Designing a minibinder against a UPF0175 family protein

The surface our binder covers runs from one helix, across an extended loop, and onto a helical stretch near the end of the target, a UPF0175 family protein from Chloroflexota. It mixes aromatic rings, methionines and alanines with charged side chains.

Here is the target: MSSTHLELSAEWVNVLRPLADRSLDSFVKELAVLELYRRHLVSGGKAAELLGMERFEFIRYASRLGIPFMDMSPEEMADEAALVQTLR

And here is the starting binder, 92 residues long: SSPIKNFFNAVLKEIELIEKEIKKSKNKEKLVNEVFDFVEEEVVGGEFKEIKKEIRKKKNLSEEQKEELIKEIEEYEKDLKKLREEYLKKYS

Folding the sequences together gives this model.
């Protein structure tokens, strides 16, 4: 497995560095992984692996940031359940 | 019930995946409680609470149909509580 290097312009660094509560590298990696997880592009297990966290640790952390553990719309689920009921 | 059942099965699968961490934990009972506290808050106090609320609003369902769906959800809540007890017996 190989790694790659990414370069950020000074403009990017100037915006990101005051917002980071840790090294810029770690901050950017976390933002990327959280967004991939939020979009269902990686699993909770894979996201945890990428960040060096235990699975439950990551899931709980993401939930505290407002990324839901289970991404299901209650209204949509109720609509589908109601439809199934009325077809009986 | 099919979409609600599928949601609940996904919750159960996630707990199964986390069980690997419970097996490795130095304090298994504490971790079981933390996991189930979290899952119960997110599922029972969150998603299921909101789905029951939305079901009660449905104008195209009779009161009997609403009650049937809510009873199904409440059975899953009981199943989750029973599963917690099973995990505590296994890991405490």
């Amino acid at each position: 497995m190989s790694s790659t290097h990414l370069e950020l312009s000074a403009e990017w660094v100037n915006v990101l560095r005051p917002l980071a509560d840790r090294s810029l590298d770690s901050f950017v990696k976390e933002l990327a992984v959280l967004e991939l997880y939020r979009r269902h592009l990686v699993s909770g297990g894979k996201a945890a692996e990428l960040l060096g966290m235990e699975r439950f640790e990551f899931i709980r952390y993401a939930s505290r940031l407002g990324i839901p553990f289970m991404d299901m719309s209650p209204e949509e689920m109720a609509d589908e359940a109601a439809l199934v009921q009325t077809l009986r | 019930s099919s979409p609600i059942k599928n949601f609940f099965n996904a919750v159960l699968k996630e707990i199964e995946l986390i069980e690997k961490e419970i097996k490795k934990s130095k304090n298994k009972e504490k971790l079981v409680n933390e996991v189930f506290d979290f899952v119960e808050e997110e599922v029972v106090g969150g998603e299921f609470k909101e789905i029951k609320k939305e079901i009660r609003k449905k104008k195209n369902l009779s009161e009997e149909q609403k009650e049937e769906l809510i009873k199904e959800i409440e059975e899953y809540e009981k199943d989750l509580k029973k599963l917690r007890e099973e995990y505590l017996k296994k890991y405490s």

Every structure and binding effect here is a model's educated guess, with nothing measured. Each trial is compared with the baseline, the best design so far. All substitutions are in the binder.

We begin with Glu21Pro and Leu61Met. Glu21 lies against target Glu54 and hydrogen bonds to the backbone of target Arg55 and Phe56, while Leu61 touches target Ala82 and Gln85. Predicted affinity falls sharply. Proline loses those hydrogen bonds and may distort the first helix, and methionine keeps only Ala82. Proline is the likelier culprit, though neither is tested alone.

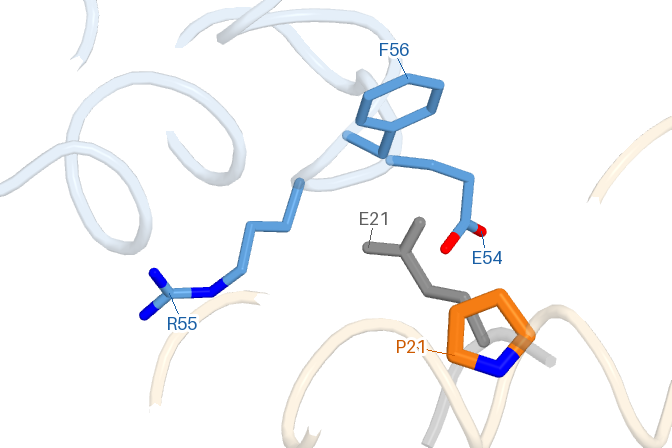
Glu21Pro beside target Glu54, Arg55 and Phe56, with the old side chain gray, the new one orange and target residues blue. In every panel, a dashed line is a polar contact in that particular model; the discussion ignores those that don't recur across predictions.

Next is Asn60His, at a loop residue that grazes target Ala82 and Thr86. Predicted binding is essentially unchanged. Histidine makes the same faint contacts, suggesting a peripheral position.

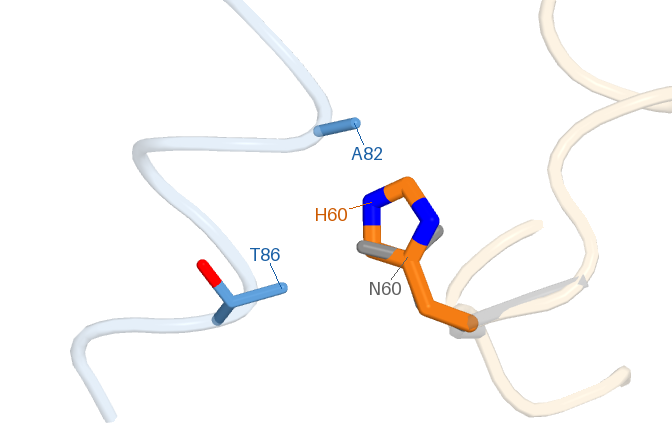
Asn60His near target Ala82 and Thr86.

Glu54Gln changes a second-helix glutamate that rests on target Pro74 and Glu75, close to the latter's like charge. The modelled interface holds steady. Glutamine removes the repulsion but loses Pro74, and perhaps these effects cancel.

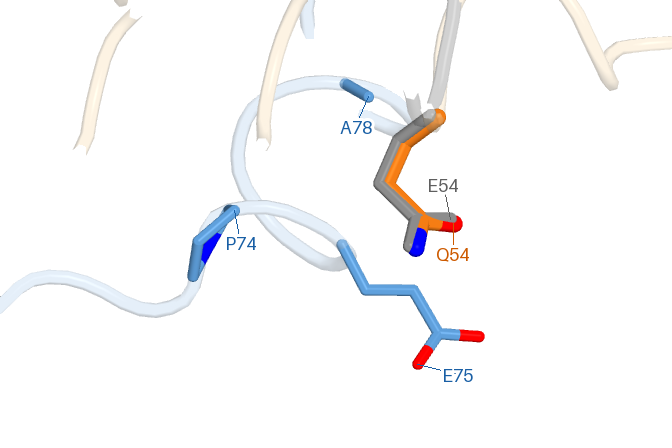
Glu54Gln with target Pro74, Glu75 and Ala78.

Now Glu54Leu changes that same glutamate, together with Asp79Glu, at a third-helix residue with no stable target contact. The pair is predicted to boost binding, and both enter the baseline. Leucine covers target Pro74, Glu75 and Ala78, while binder Glu79 stays off the interface. Shedding the charge while adding nonpolar contact is a plausible explanation, although leucine's share is not isolated.

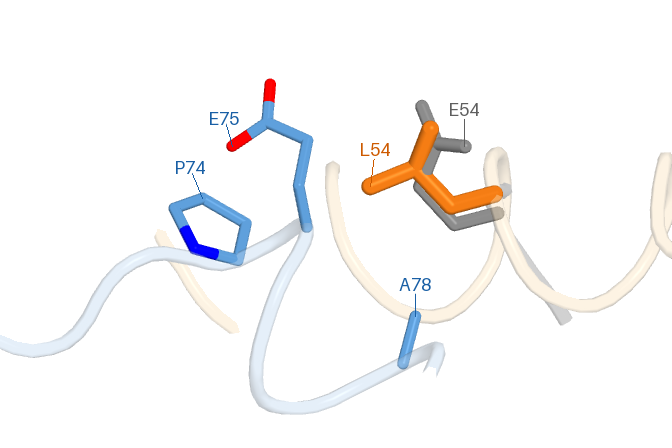
Glu54Leu with target Pro74, Glu75 and Ala78.

Asn60Ile returns to the loop residue skimming target Ala82 and Thr86. Predicted affinity stays level. Isoleucine settles against Thr86, but this edge contact seems to be worth little.

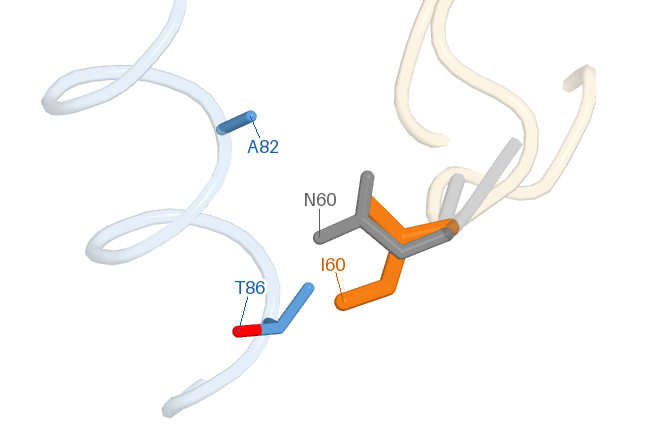
Asn60Ile near target Ala82 and Thr86.

Then come Ala10Val and Leu69Lys. Ala10 brushes target Met70, and Leu69, in the third helix, sits on target Ala81 and Gln85. This variant is a poorer predicted binder. Neither new residue holds a steady contact, and lysine's charged tip is probably ill suited to covering an alanine.

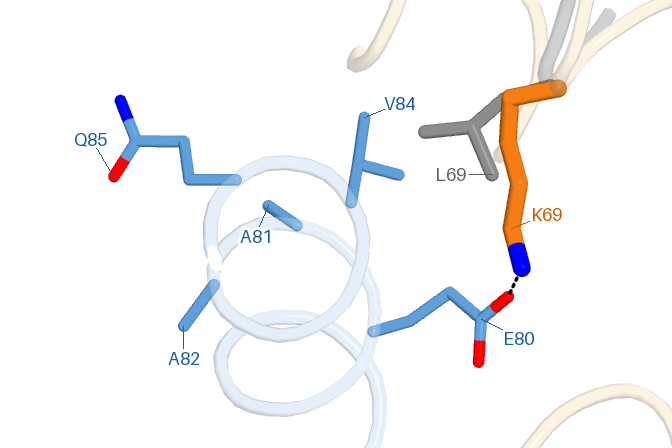
Leu69Lys near target Ala81, Ala82 and Gln85.

The following trial pairs Ile4Val with Leu69Arg. Both original residues touch target Ala81, and Leu69 also meets Gln85. The modelled interface deteriorates. Valine only grazes target Met77, while arginine lies along Ala78, Ala81 and Ala82 and hydrogen bonds to the Ala78 backbone. That bond may not repay the loss of hydrophobic side chains around Ala81.

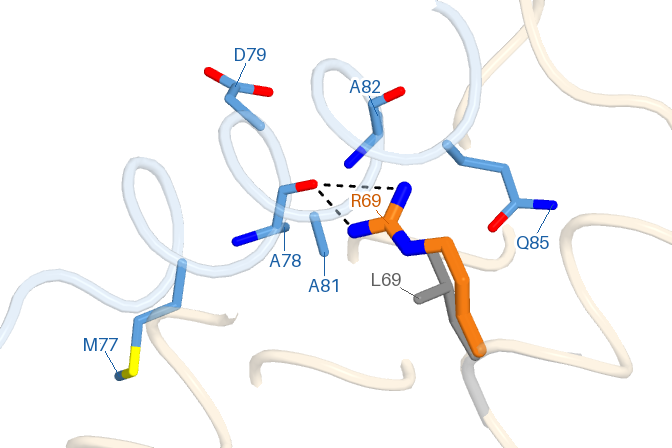
Leu69Arg with target Ala78, Ala81, Ala82 and Gln85.

Leu69Ile, by itself, again replaces the leucine on target Ala81 and Gln85. The predicted effect is neutral. Isoleucine keeps both contacts, although two binder neighbours let go of Gln85. Taken together, these variants suggest that nonpolar character matters here more than exact shape.

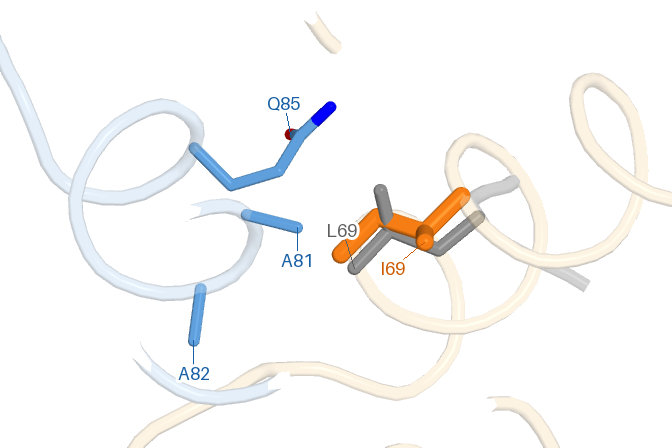
Leu69Ile with target Ala81, Ala82 and Gln85.

Now consider Glu34Lys with Glu50Leu. Glu34 forms a salt bridge with target Arg60, and Glu50 touches target Pro74, near Glu75. The predicted effect is strongly negative. The model cannot place the binder reliably, so there are no new contacts to read. Turning a salt bridge into two facing positive charges is a reasonable suspect, but leucine may contribute.

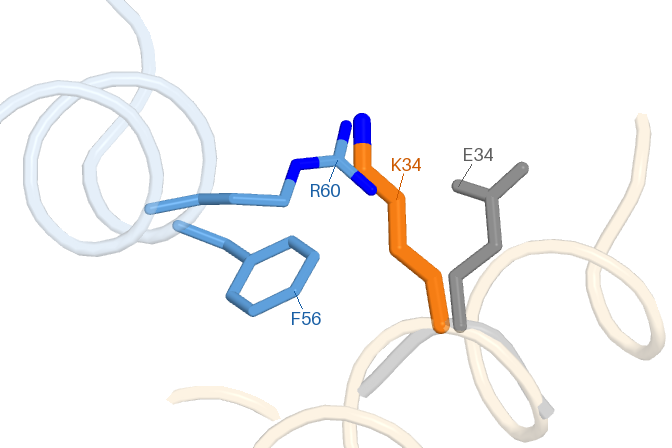
Glu34Lys overlaid on the baseline pose, near target Phe56 and Arg60.

Phe7Tyr alters the ring nestled among target Met70, Met72 and Met77. Predicted binding is about the same. Tyrosine retains all three methionines, so the ring apparently does the work and the hydroxyl is merely tolerated.

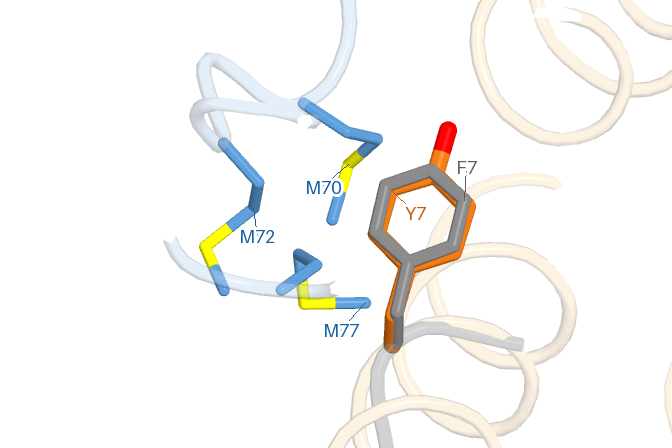
Phe7Tyr among target Met70, Met72 and Met77.

Ile51Ala trims a second-helix side chain that contacts target Pro74, Met77 and Ala78. Predicted affinity rises, and the alanine joins the baseline. It still touches Pro74 and Met77, while binder Ile4 and Phe48 now reach Met77 and binder Glu47 reaches target Ser73. The smaller residue probably lets its neighbours settle closer to the target.

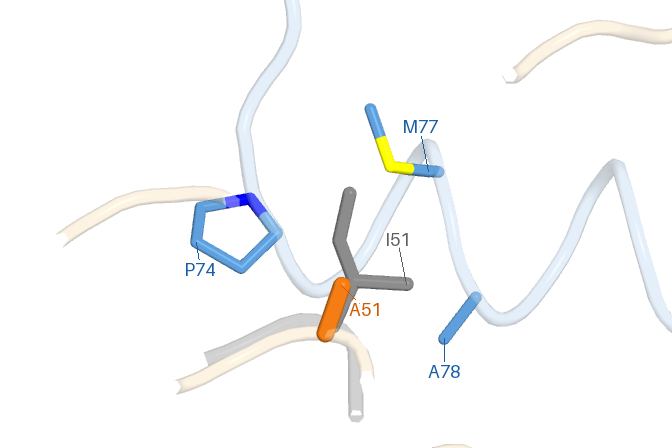
Ile51Ala with target Pro74, Met77 and Ala78.

Glu50Asp shortens an acidic side chain lying against target Pro74. The modelled interface is no better or worse. Aspartate preserves the contact, so the extra length seems dispensable.

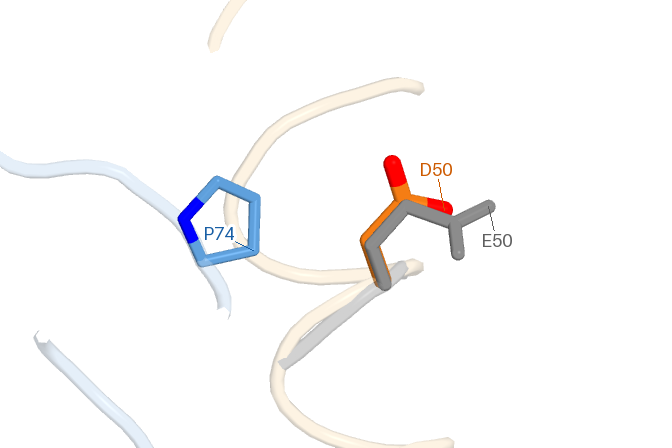
Glu50Asp beside target Pro74.

Ala10Val appears again, now with Leu31Glu. Ala10 is at the fringe of target Met70, and Leu31 presses on target Phe56. The combination is predicted to diminish binding. Valine has no steady contact, and glutamate hardly reaches the ring. Replacing hydrophobic cover with a charge is probably costly, but valine features in two weakened variants and cannot be cleared.

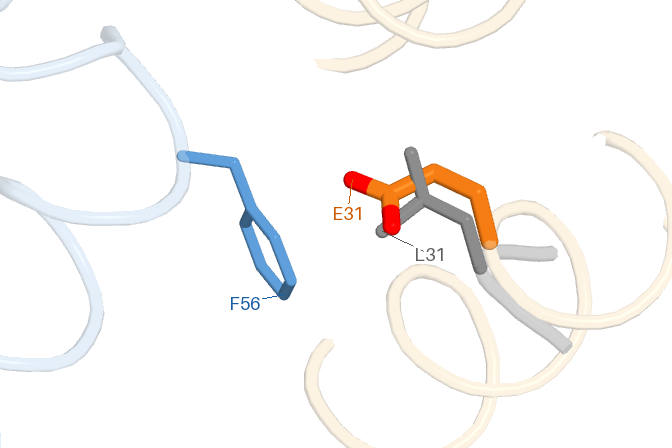
Leu31Glu beside target Phe56.

With Phe48Arg, we change a ring that leans on target Met77. The result is a poorer predicted binder. Arginine keeps Met77 and hydrogen bonds to the backbone of target Met72, but binder Glu47 loses Ser73 and Met77. The cost of tucking a charge against methionine probably outweighs the new bond.

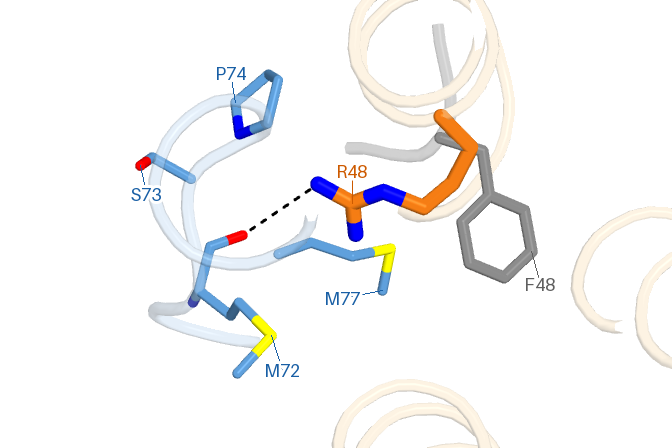
Phe48Arg with target Met72, Ser73, Pro74 and Met77.

Leu54Phe and Lys58Phe introduce two rings. Leu54 covers target Pro74, Glu75 and Ala78, while Lys58 touches target Ala78 and Ala82 and forms a salt bridge with target Asp79. Predicted affinity falls. The binder shifts, its new rings landing on target Met77 and Ala81, and the salt bridge is gone. Extra bulk and lost charge pairing could both be responsible.

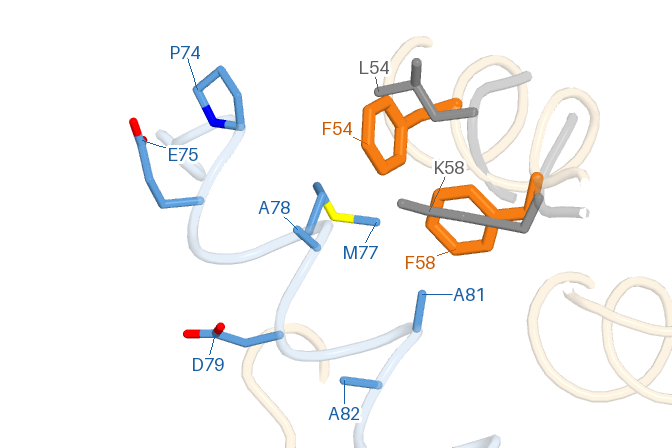
Leu54Phe and Lys58Phe along target Pro74, Glu75, Met77, Ala78, Asp79, Ala81 and Ala82.

Next we have Ile18Glu and Ala51Phe. Ile18 rests on target Arg55 and Phe56, and Ala51 on target Pro74 and Met77. The modelled interface deteriorates badly, leaving no trustworthy pose. A charge against Phe56 could be to blame, as could a large ring where alanine outperforms isoleucine.

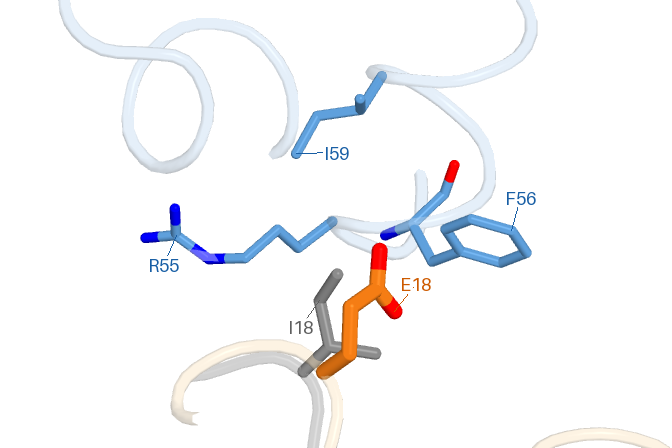
Ile18Glu overlaid on the baseline pose, near target Arg55, Phe56 and Ile59.

Gln65Ser shortens a third-helix residue that now only skims target Gln85. Predicted affinity hardly moves. Serine skims it too, so this position seems to contribute little.

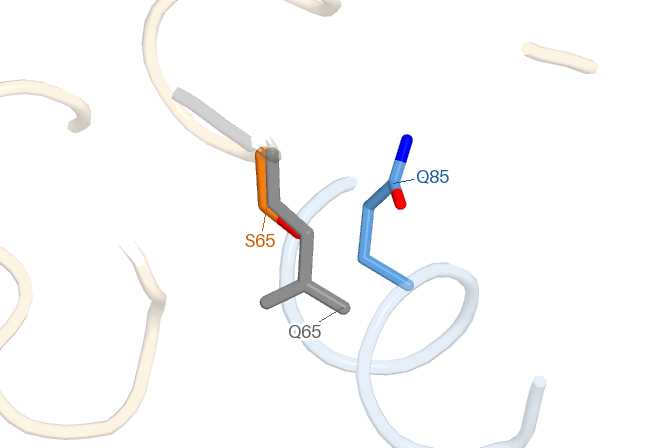
Gln65Ser near target Gln85.

Ile18Ala comes with Phe48Asn, changing the isoleucine on target Arg55 and Phe56 and the ring on target Met77. The predicted effect is negative. Both replacements make only faint contact, and binder Leu31 also loses Phe56. Two hydrophobic patches are probably left undercovered, though we cannot divide the cost between them.

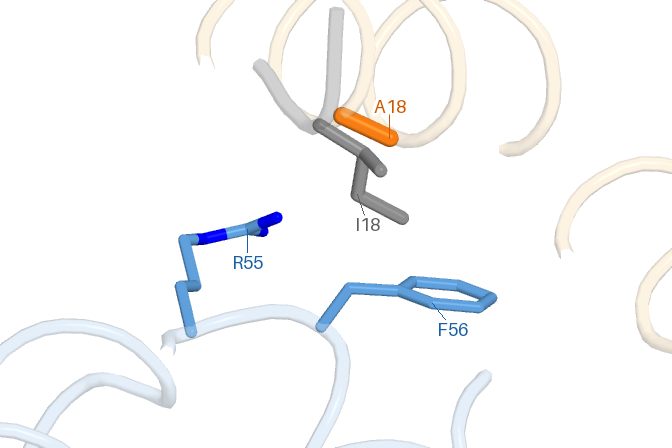
Ile18Ala beside target Arg55 and Phe56.

The best design overall therefore carries Glu54Leu, Asp79Glu and Ile51Ala. It is a far better predicted binder than the start, with a confidently modelled interface.

Its sequence is: SSPIKNFFNAVLKEIELIEKEIKKSKNKEKLVNEVFDFVEEEVVGGEFKEAKKLIRKKKNLSEEQKEELIKEIEEYEKELKKLREEYLKKYS

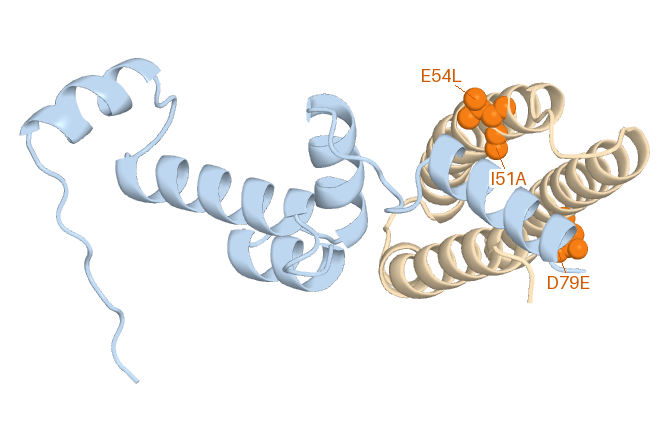
The final complex, with the target pale blue, the binder pale orange and side chains that differ from the start as orange spheres.

So what does this target want? The predictions favor hydrophobic cover in three places. Binder Ile18, Leu31, Val35 and Phe38 surround target Phe56. An aromatic ring at binder position 7 meets the three methionines, with Phe48 supporting it at Met77. Binder Ile4 and a leucine or isoleucine at position 69 cover target Ala81. Around target Pro74, the predictions favor a small residue at binder position 51 and, less certainly, leucine at 54.

The best model also keeps salt bridges from binder Glu14, Glu34 and Lys58 to target Arg55, Arg60 and Asp79, respectively, plus the backbone hydrogen bonds made by binder Glu21, though none of these is tested alone. Binder positions 60 and 65 look tolerant. With the caution that most of the evidence comes from paired substitutions, the predictions argue against charges on the hydrophobic patches, shrinking the residues that cover them, bulky rings at positions 51, 54 and 58, reversing a salt bridge, and proline at position 21.